The site on this CdiI C-terminal domain-containing protein from Glycomyces posed a problem of mixed chemistry. Its strands carried glutamates and an arginine among leucines and aromatic rings, while its loops offered exposed backbone. A binder covering such a surface has to compensate for the water it strips from charged and polar groups.

Target sequence: MLTITASTLDAAANGYFTGCLRFPDGEVEYFRSSLGHWSVERYAASWRAQFAALRRGASVAVLFTGVEDPRSANFVTGWVVYRPGDGFLYLQERLFLDSQLPVGWELRDLGRTVGERTTVTEDGHAVAEWRVRLADIDPQRTVVVTGGVI

Starting minibinder, 63 residues: MIELLKELYDLLKSKNVNLKVAEYFIEKVEDAFPENPKKYRYKIDQLRKAIKEIEKLKEEEKK

A model of the two together, with the target as the first chain:
Amino acid sequence: MLTITASTLDAAANGYFTGCLRFPDGEVEYFRSSLGHWSVERYAASWRAQFAALRRGASVAVLFTGVEDPRSANFVTGWVVYRPGDGFLYLQERLFLDSQLPVGWELRDLGRTVGERTTVTEDGHAVAEWRVRLADIDPQRTVVVTGGVI
Amino acid sequence: MIELLKELYDLLKSKNVNLKVAEYFIEKVEDAFPENPKKYRYKIDQLRKAIKEIEKLKEEEKK
């Protein structure tokens, strides 16, 4: 099962939470999510809505992992999740420059913004991509908020 | 490598970033990991692209 987790351990002291994306094969990708703009609850609600949209047939979703005040930060971070309809989801970590985000991006579908799935960069390098089954997302269990170590 | 990349992300997030410092740090990260697994190369590529775009935006602001 694929999970995305937010750990609130030390979050108040740090001003961020530590999170991870855990893949079905046990591989883990850690991230830090600033709490200066979005709350933990806002991140988790956004993740739940994106997984629900994927289950309903959305072809792309974004799991935002680093959201900042656009007046003070150059970019936000997240994971793009492509659903091309072959029974799999394809996940790629992405930086979104503030100049690349449409006005009101926090309230809008970003499918046009992230573009078509590619597996090779403009420079000819392979995109780092993870593949999971659509069945690996469970609306009730995929998003985890914990006070513990992750 | 992961801790170094986290520091570089944090450095580049600030609109007050010193881009010469960021470029130096990216070079140190690449030098420390001569074998570049695909996921680290991809992350470094995105960071280099971000530096170029931030640099371009700063030049446009000078008018």

Every structure and binding outcome here came from prediction, and none was measured.

In the starting model, the binder's first helix lay against target Arg32, Glu68, Phe75 and Thr77, and the loop after it followed target Pro70 to Asn74. Its third helix faced target Glu29, Glu93 to Ser99, and the loop from Thr121 to Ala128. Each mutant was made from the best design so far, called the baseline, and compared with it.

## E53Q+I54L

E53Q+I54L left predicted affinity about as it was. In the binder's third helix, Gln53 still rested on target Leu97 and added a hydrogen bond to Gln100, while Leu54 reached target Leu97 as well as Asn74. Elsewhere, a hydrogen bond to target Thr121 appeared, but salt bridges to Arg32 and Glu27 disappeared. Gains and losses may have cancelled, and the starting design remained the baseline.

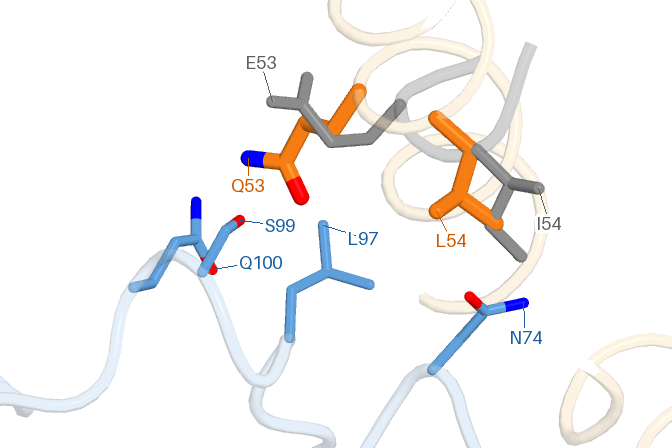
E53Q+I54L near target Asn74, Leu97, Ser99 and Gln100, with old side chains in gray, new ones in orange and target residues in blue. Only one of the repeated predictions is pictured each time, with dashes for its possible hydrogen bonds; the discussion ignores those that don't recur across predictions.

## K49Y+E53V

K49Y+E53V amounted to a neutral change in the prediction and was not kept. Binder Lys49 had formed a salt bridge with target Glu122, whereas tyrosine lay against target Leu97 and hydrogen-bonded to Gln100. Binder Val53 preserved the contact with target Leu97, and binder Gln46 gained one with target Leu95. The salt bridge therefore seemed exchangeable for other interactions.

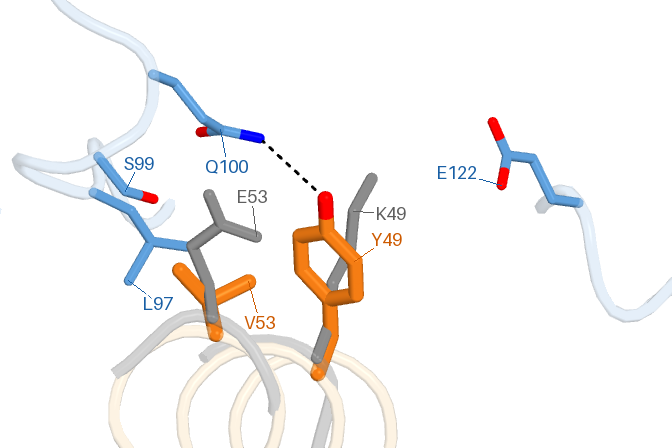
K49Y+E53V beside target Leu97, Ser99, Gln100 and Glu122.

## L12G+K15T+Q46P

Incorporating L12G+K15T+Q46P sharply reduced predicted affinity, and the mutant could not be placed reliably on the target. In the baseline, binder Leu12 touched target Phe75, binder Lys15 lay along target Pro70 to Asn74, and binder Gln46 hydrogen-bonded to the backbone of target Glu93 and Leu95. Glycine removes a packing surface, threonine shortens one, and proline disrupts helices, so any of these discarded replacements could have contributed.

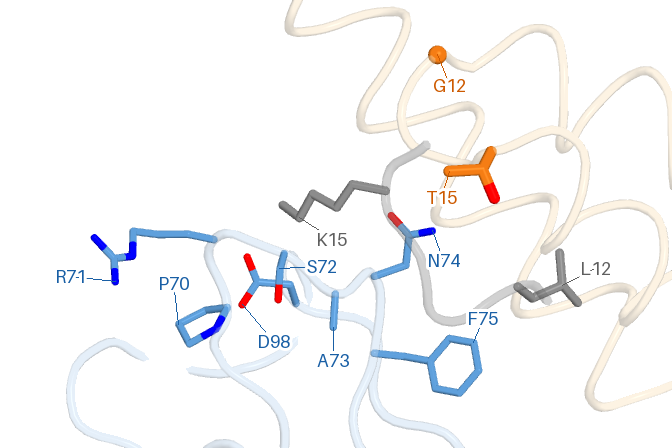
L12G+K15T laid onto the baseline's pose, near target Pro70 to Phe75.

## K43E

K43E weakened predicted affinity for the target and was dropped. Lys43, in the binder's third helix, had formed salt bridges with target Glu29 and Glu93. The mutant gave no trustworthy bound structure, but reversing the charge beside these carboxylates probably turned attraction into repulsion.

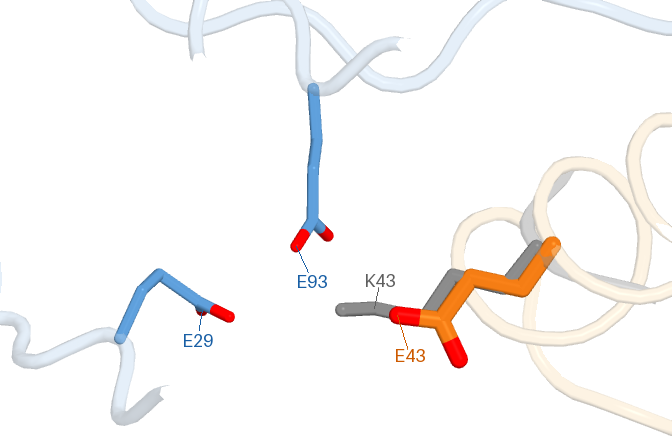
K43E with target Glu29 and Glu93.

## L12N+E53N

The computed verdict on L12N+E53N was a large setback, and the baseline stood. No dependable binding arrangement emerged. Binder Leu12 had rested on target Phe75, and binder Glu53 on target Leu97. Since position 53 had accepted glutamine and valine in neutral mutants, suspicion fell on putting polar asparagine at position 12 beside an aromatic ring, although that replacement was never tested alone.

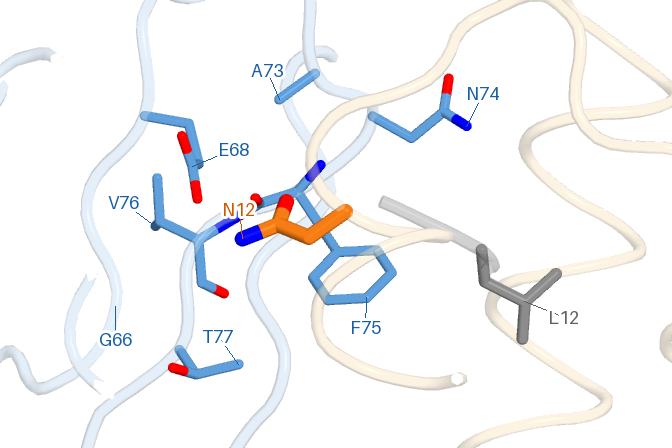
L12N overlaid on the baseline's pose, with target Glu68, Asn74, Phe75 and Thr77.

## K13Q+S14G+I54R

Introducing K13Q+S14G+I54R greatly lowered expected affinity and left the binder's placement uncertain, so none was retained. Binder Lys13 had paired with target Glu68 and touched Phe75, while binder Lys13, Ser14 and Ile54 all contacted target Asn74. A lost charge, a more flexible loop and a bulky arginine were all plausible causes, and this mutant could not separate them.

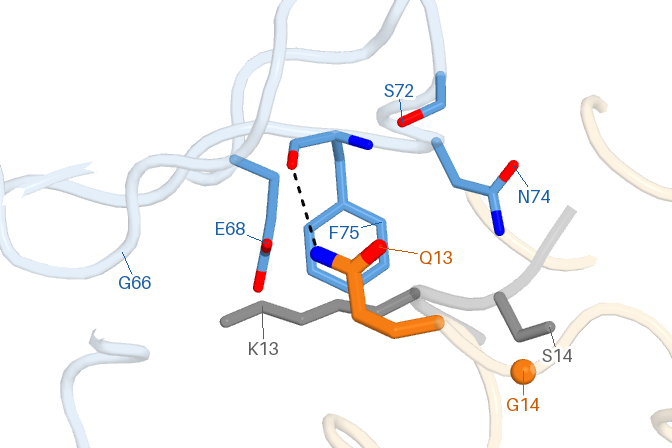
K13Q+S14G near target Glu68, Ser72, Asn74 and Phe75.

## K38I+Q46K+K49Y

With K38I+Q46K+K49Y, modelled affinity stayed about level and the baseline was unchanged. Binder Lys46 kept the hydrogen bond to target Glu93's backbone but lost that to Leu95's, instead lying against both residues and forming a salt bridge with Glu93. Binder Ile38 touched target Ala126 and Ala128 but no longer Val127, and binder Tyr49 exchanged target Glu122 for Leu97. These third-helix trades apparently balanced.

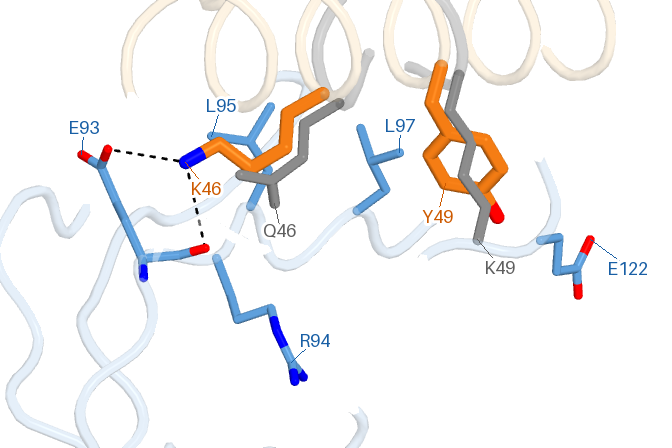
Q46K+K49Y with target Glu93, Arg94, Leu95, Leu97 and Glu122.

## K43D

K43D was a severe predicted setback, yielded no reliable complex and was set aside. Like glutamate, aspartate put a negative charge where the binder's lysine had paired with target Glu29 and Glu93. Its lower helix propensity might explain why it fared even worse.

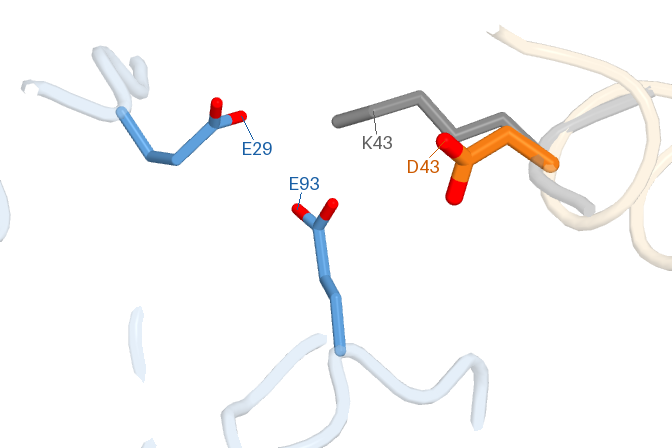
K43D superimposed on the baseline's pose, beside target Glu29 and Glu93.

## Q46L

Incorporating Q46L boosted predicted affinity by a large margin, and this mutant became the baseline. Binder Gln46 had hydrogen-bonded to the backbone of target Glu93 and Leu95, whereas leucine packed against those residues. Target Glu93 also gained a hydrogen bond from binder Tyr9 and contact with binder Tyr42. Glutamine's hydrogen bonds may only have replaced those it made with water, while leucine could bury nonpolar surface against the strand at little cost.

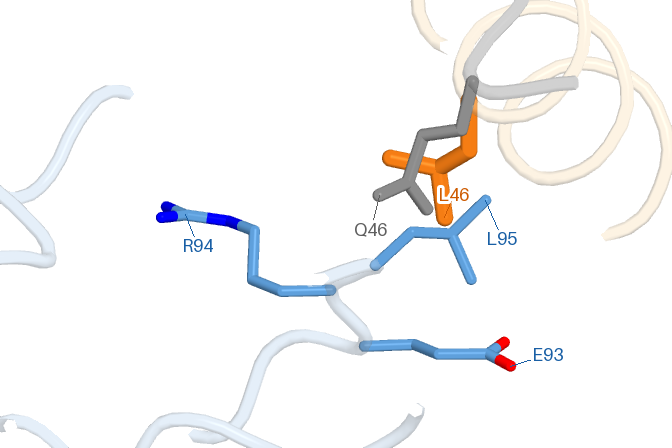
Q46L beside target Glu93, Arg94 and Leu95.

## E7D+S14D

E7D+S14D improved predicted affinity, and both replacements joined Leu46 in the baseline. In the binder's first helix, Glu7 had lacked a consistent partner, but Asp7 formed a salt bridge with target Arg32. Binder Lys6 also settled against target Tyr30 and Arg32. In the binder's loop, Asp14 kept serine's backbone hydrogen bond to target Asn74. The new charge pair offered the clearest explanation, though neither replacement was isolated.

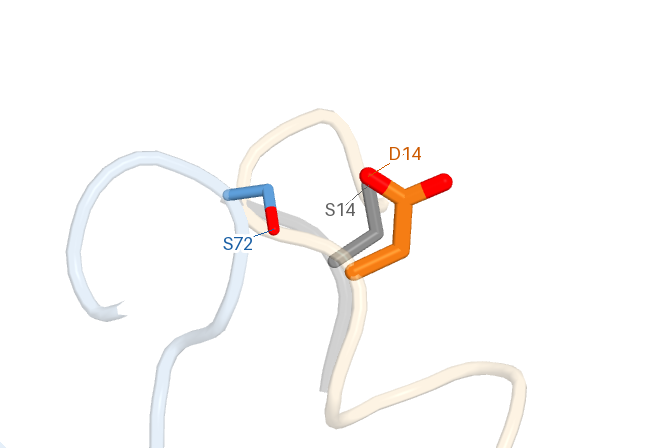
S14D near target Ser72.

## Y42N

Y42N came out as a setback in the prediction and was not adopted. Tyr42, in the binder's third helix, had spanned target Glu93, Thr121, Val127 and Ala128 and hydrogen-bonded to the Glu93 backbone. Asparagine reached only target Ala128, touching it and hydrogen-bonding to its backbone. It was probably too small to connect strand and loop as the ring had.

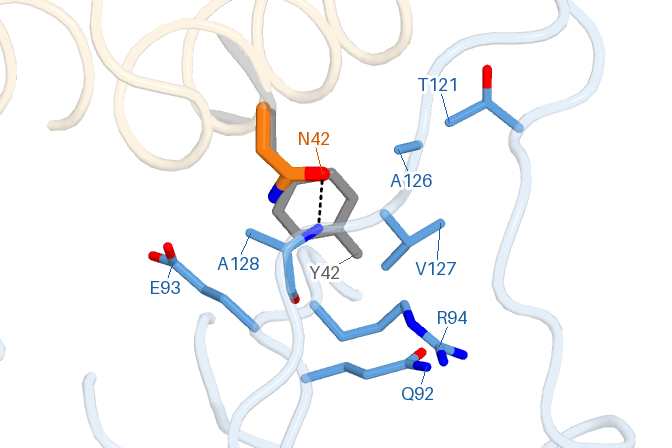
Y42N among target Glu93, Thr121, Val127 and Ala128.

## K6F+K38L+E53D

Adding K6F+K38L+E53D raised computed affinity, and all three were carried into the baseline. Binder Phe6 lay across target Tyr30, Phe31 and Arg32, removing a positive charge that had sat close to that arginine. Binder Leu38 reached target Ala128 as well as Ala126, and binder Asp53 stayed on target Leu97.

Elsewhere, binder Lys39 exchanged its salt bridge with target Glu29 for packing there and a hydrogen bond to the Val28 backbone. Target Asp123 paired with binder Lys52 and was no longer close to binder Asp45, while binder Arg41 left target His125. Less repulsion and broader packing were plausible reasons, but no single replacement could be credited.

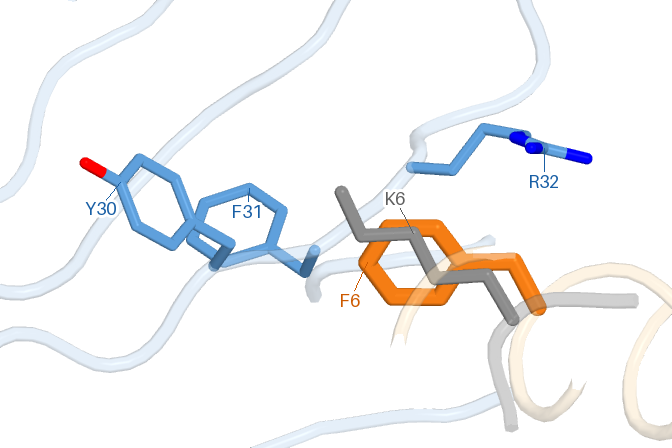
K6F with target Tyr30, Phe31 and Arg32.

## K13M+L57Q

K13M+L57Q left expected affinity essentially as it was, and the baseline held. Binder Met13 lost lysine's salt bridge with target Glu68, yet kept the packing against Glu68 and Phe75 and the backbone hydrogen bond with Asn74. Binder Gln57 hydrogen-bonded to target Ser99, which leucine had simply touched. Length may have mattered more than charge at binder position 13.

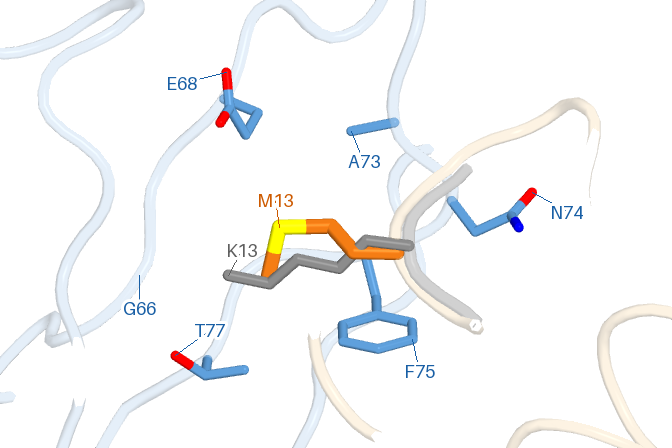
K13M near target Glu68, Asn74 and Phe75.

## D14N+K39L

The prediction for D14N+K39L was a setback, and neither was kept. Binder Asn14 preserved the backbone hydrogen bond to target Asn74, but binder Leu39 lost lysine's hold on target Val28 and Glu29. Binder Leu38 also left the target loop, and binder Tyr42 gave up its hydrogen bond to target Glu93 while gaining contacts with Glu29 and Trp130. Losing the lysine probably unsettled this end of the third helix.

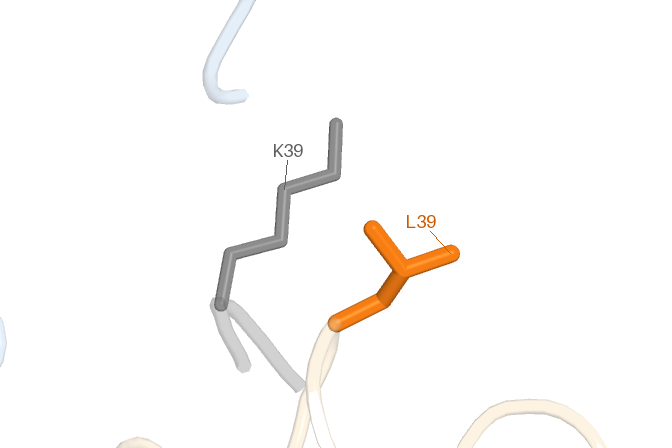
K39L with the old binder laid onto the new pose and no target residue near enough to draw.

## K13M+N18D+I54V

Incorporating K13M+N18D+I54V reduced modelled affinity, so the baseline stayed. Binder Met13 again lost the salt bridge to target Glu68, this time adding contact with Ala73. Binder loop position 18 had no lasting target contact before or after, and binder Val54 still touched target Asn74. Binder Tyr9 stopped packing against target Glu93. With K13M already tolerated in another mutant, these contacts did not clearly explain the decline.

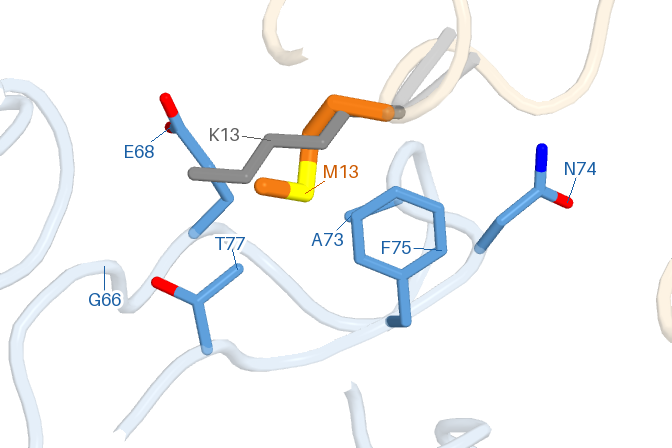
K13M beside target Glu68, Ala73, Asn74 and Phe75.

## K13M+Y42N+L57Q

K13M+Y42N+L57Q weakened predicted affinity and was discarded. Binder Met13 kept its packing without the salt bridge to target Glu68, and binder Gln57 hydrogen-bonded to target Ser99. Binder Asn42 again contacted only target Ala128. Because K13M+L57Q had been neutral on this same baseline, the result pointed to the missing tyrosine.

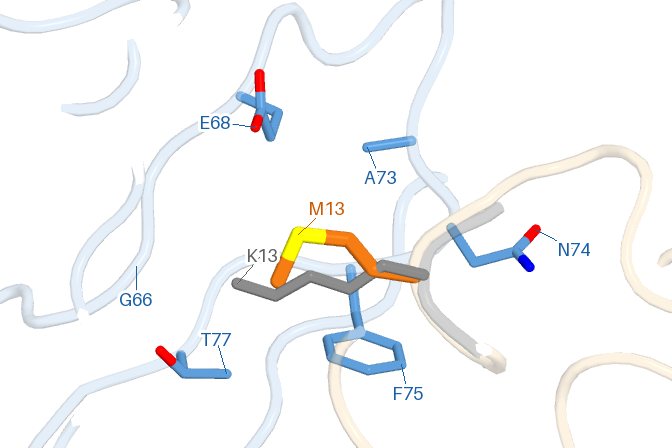
K13M with target Glu68, Asn74, Phe75 and Thr77.

## L46A

L46A was a major setback for computed affinity, and leucine was retained. Binder Ala46 only grazed target Leu95 and no longer reached Glu93. Binder Tyr9 lost its packing on target Glu93, and binder Leu38 left target Ala126 and Ala128. New contacts from binder Tyr42 to target Glu29 and Trp130 did not compensate. Position 46 appeared to need bulk as well as nonpolar character.

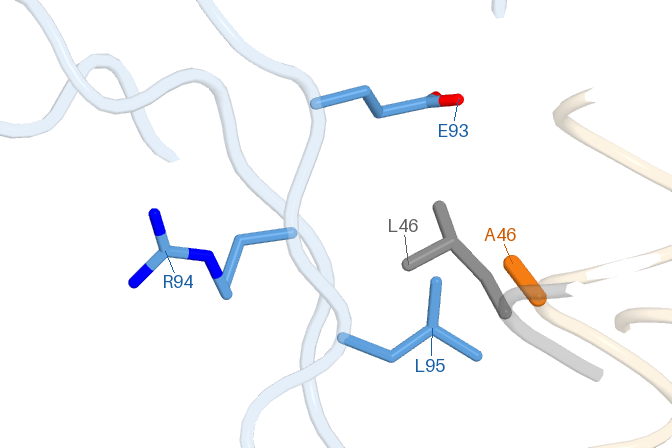
L46A beside target Glu93, Arg94 and Leu95.

## L38F+K39V

Introducing L38F+K39V lowered predicted affinity, and neither was carried forward. Binder Leu38 had touched target Ala126 and Ala128, and binder Lys39 target Val28 and Glu29, but neither new residue held a stable contact. Binder Tyr42 shifted toward target Glu29 and Trp130, losing Val127 and its hydrogen bond to Glu93, and binder Lys43 lost its salt bridge to target Glu29. The resemblance to D14N+K39L implicated the removal of Lys39 without proving it.

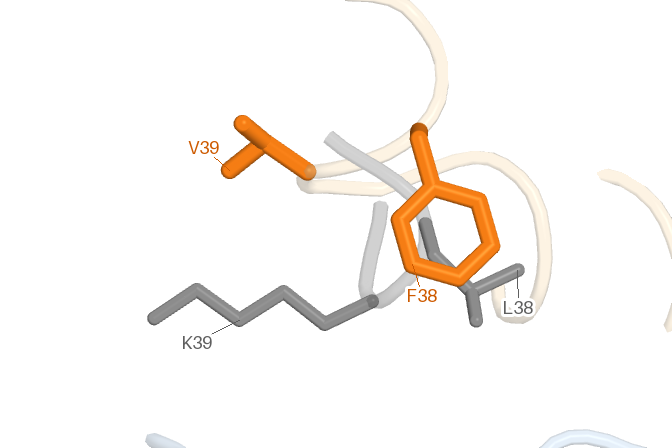
L38F+K39V with the old binder laid onto the new pose and no target residue within drawing range.

## The resulting design

The best design combined K6F+E7D+S14D+K38L+Q46L+E53D. It was predicted to bind far better than the start, and its interface was modelled with confidence.

Final sequence: MIELLFDLYDLLKDKNVNLKVAEYFIEKVEDAFPENPLKYRYKIDLLRKAIKDIEKLKEEEKK

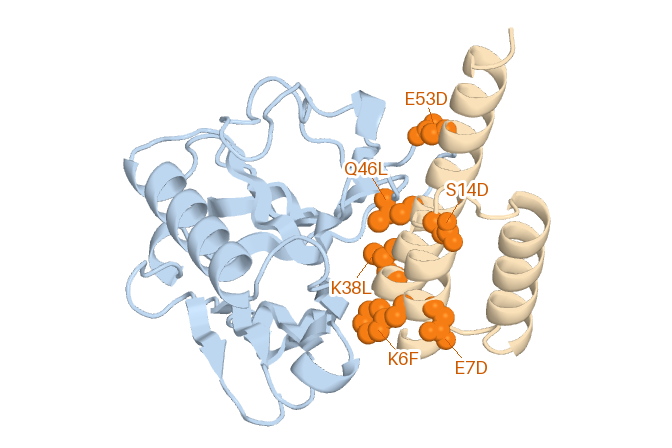
The whole final complex, with the target in pale blue, the binder in pale orange and side chains that differ from the start as orange spheres.

The predictions favored a third helix that combined nonpolar packing with well-placed positive charge. The firmest evidence, from single replacements, supported binder Leu46 against target Glu93 and Leu95, binder Tyr42 between that strand and the neighboring loop, and binder Lys43 between target Glu29 and Glu93.

Combined replacements more tentatively favored an aromatic residue at binder position 6 and aspartate at 7 near target Arg32, leucine at 12 against target Phe75, leucine at 38 on target Ala126 and Ala128, and lysine at 39 beside target Val28 and Glu29. Binder residues 12 to 15 also supplied backbone hydrogen bonds around target Ser72 and Asn74, while binder positions 49, 53 and 57 appeared more permissive.

The binder changes that the predictions most clearly disfavored were an acid at 43 and a small side chain at 42 or 46. Less certainly, they argued against a nonpolar residue at 39, glycine or asparagine at 12, and glycine or proline within the contacting segments.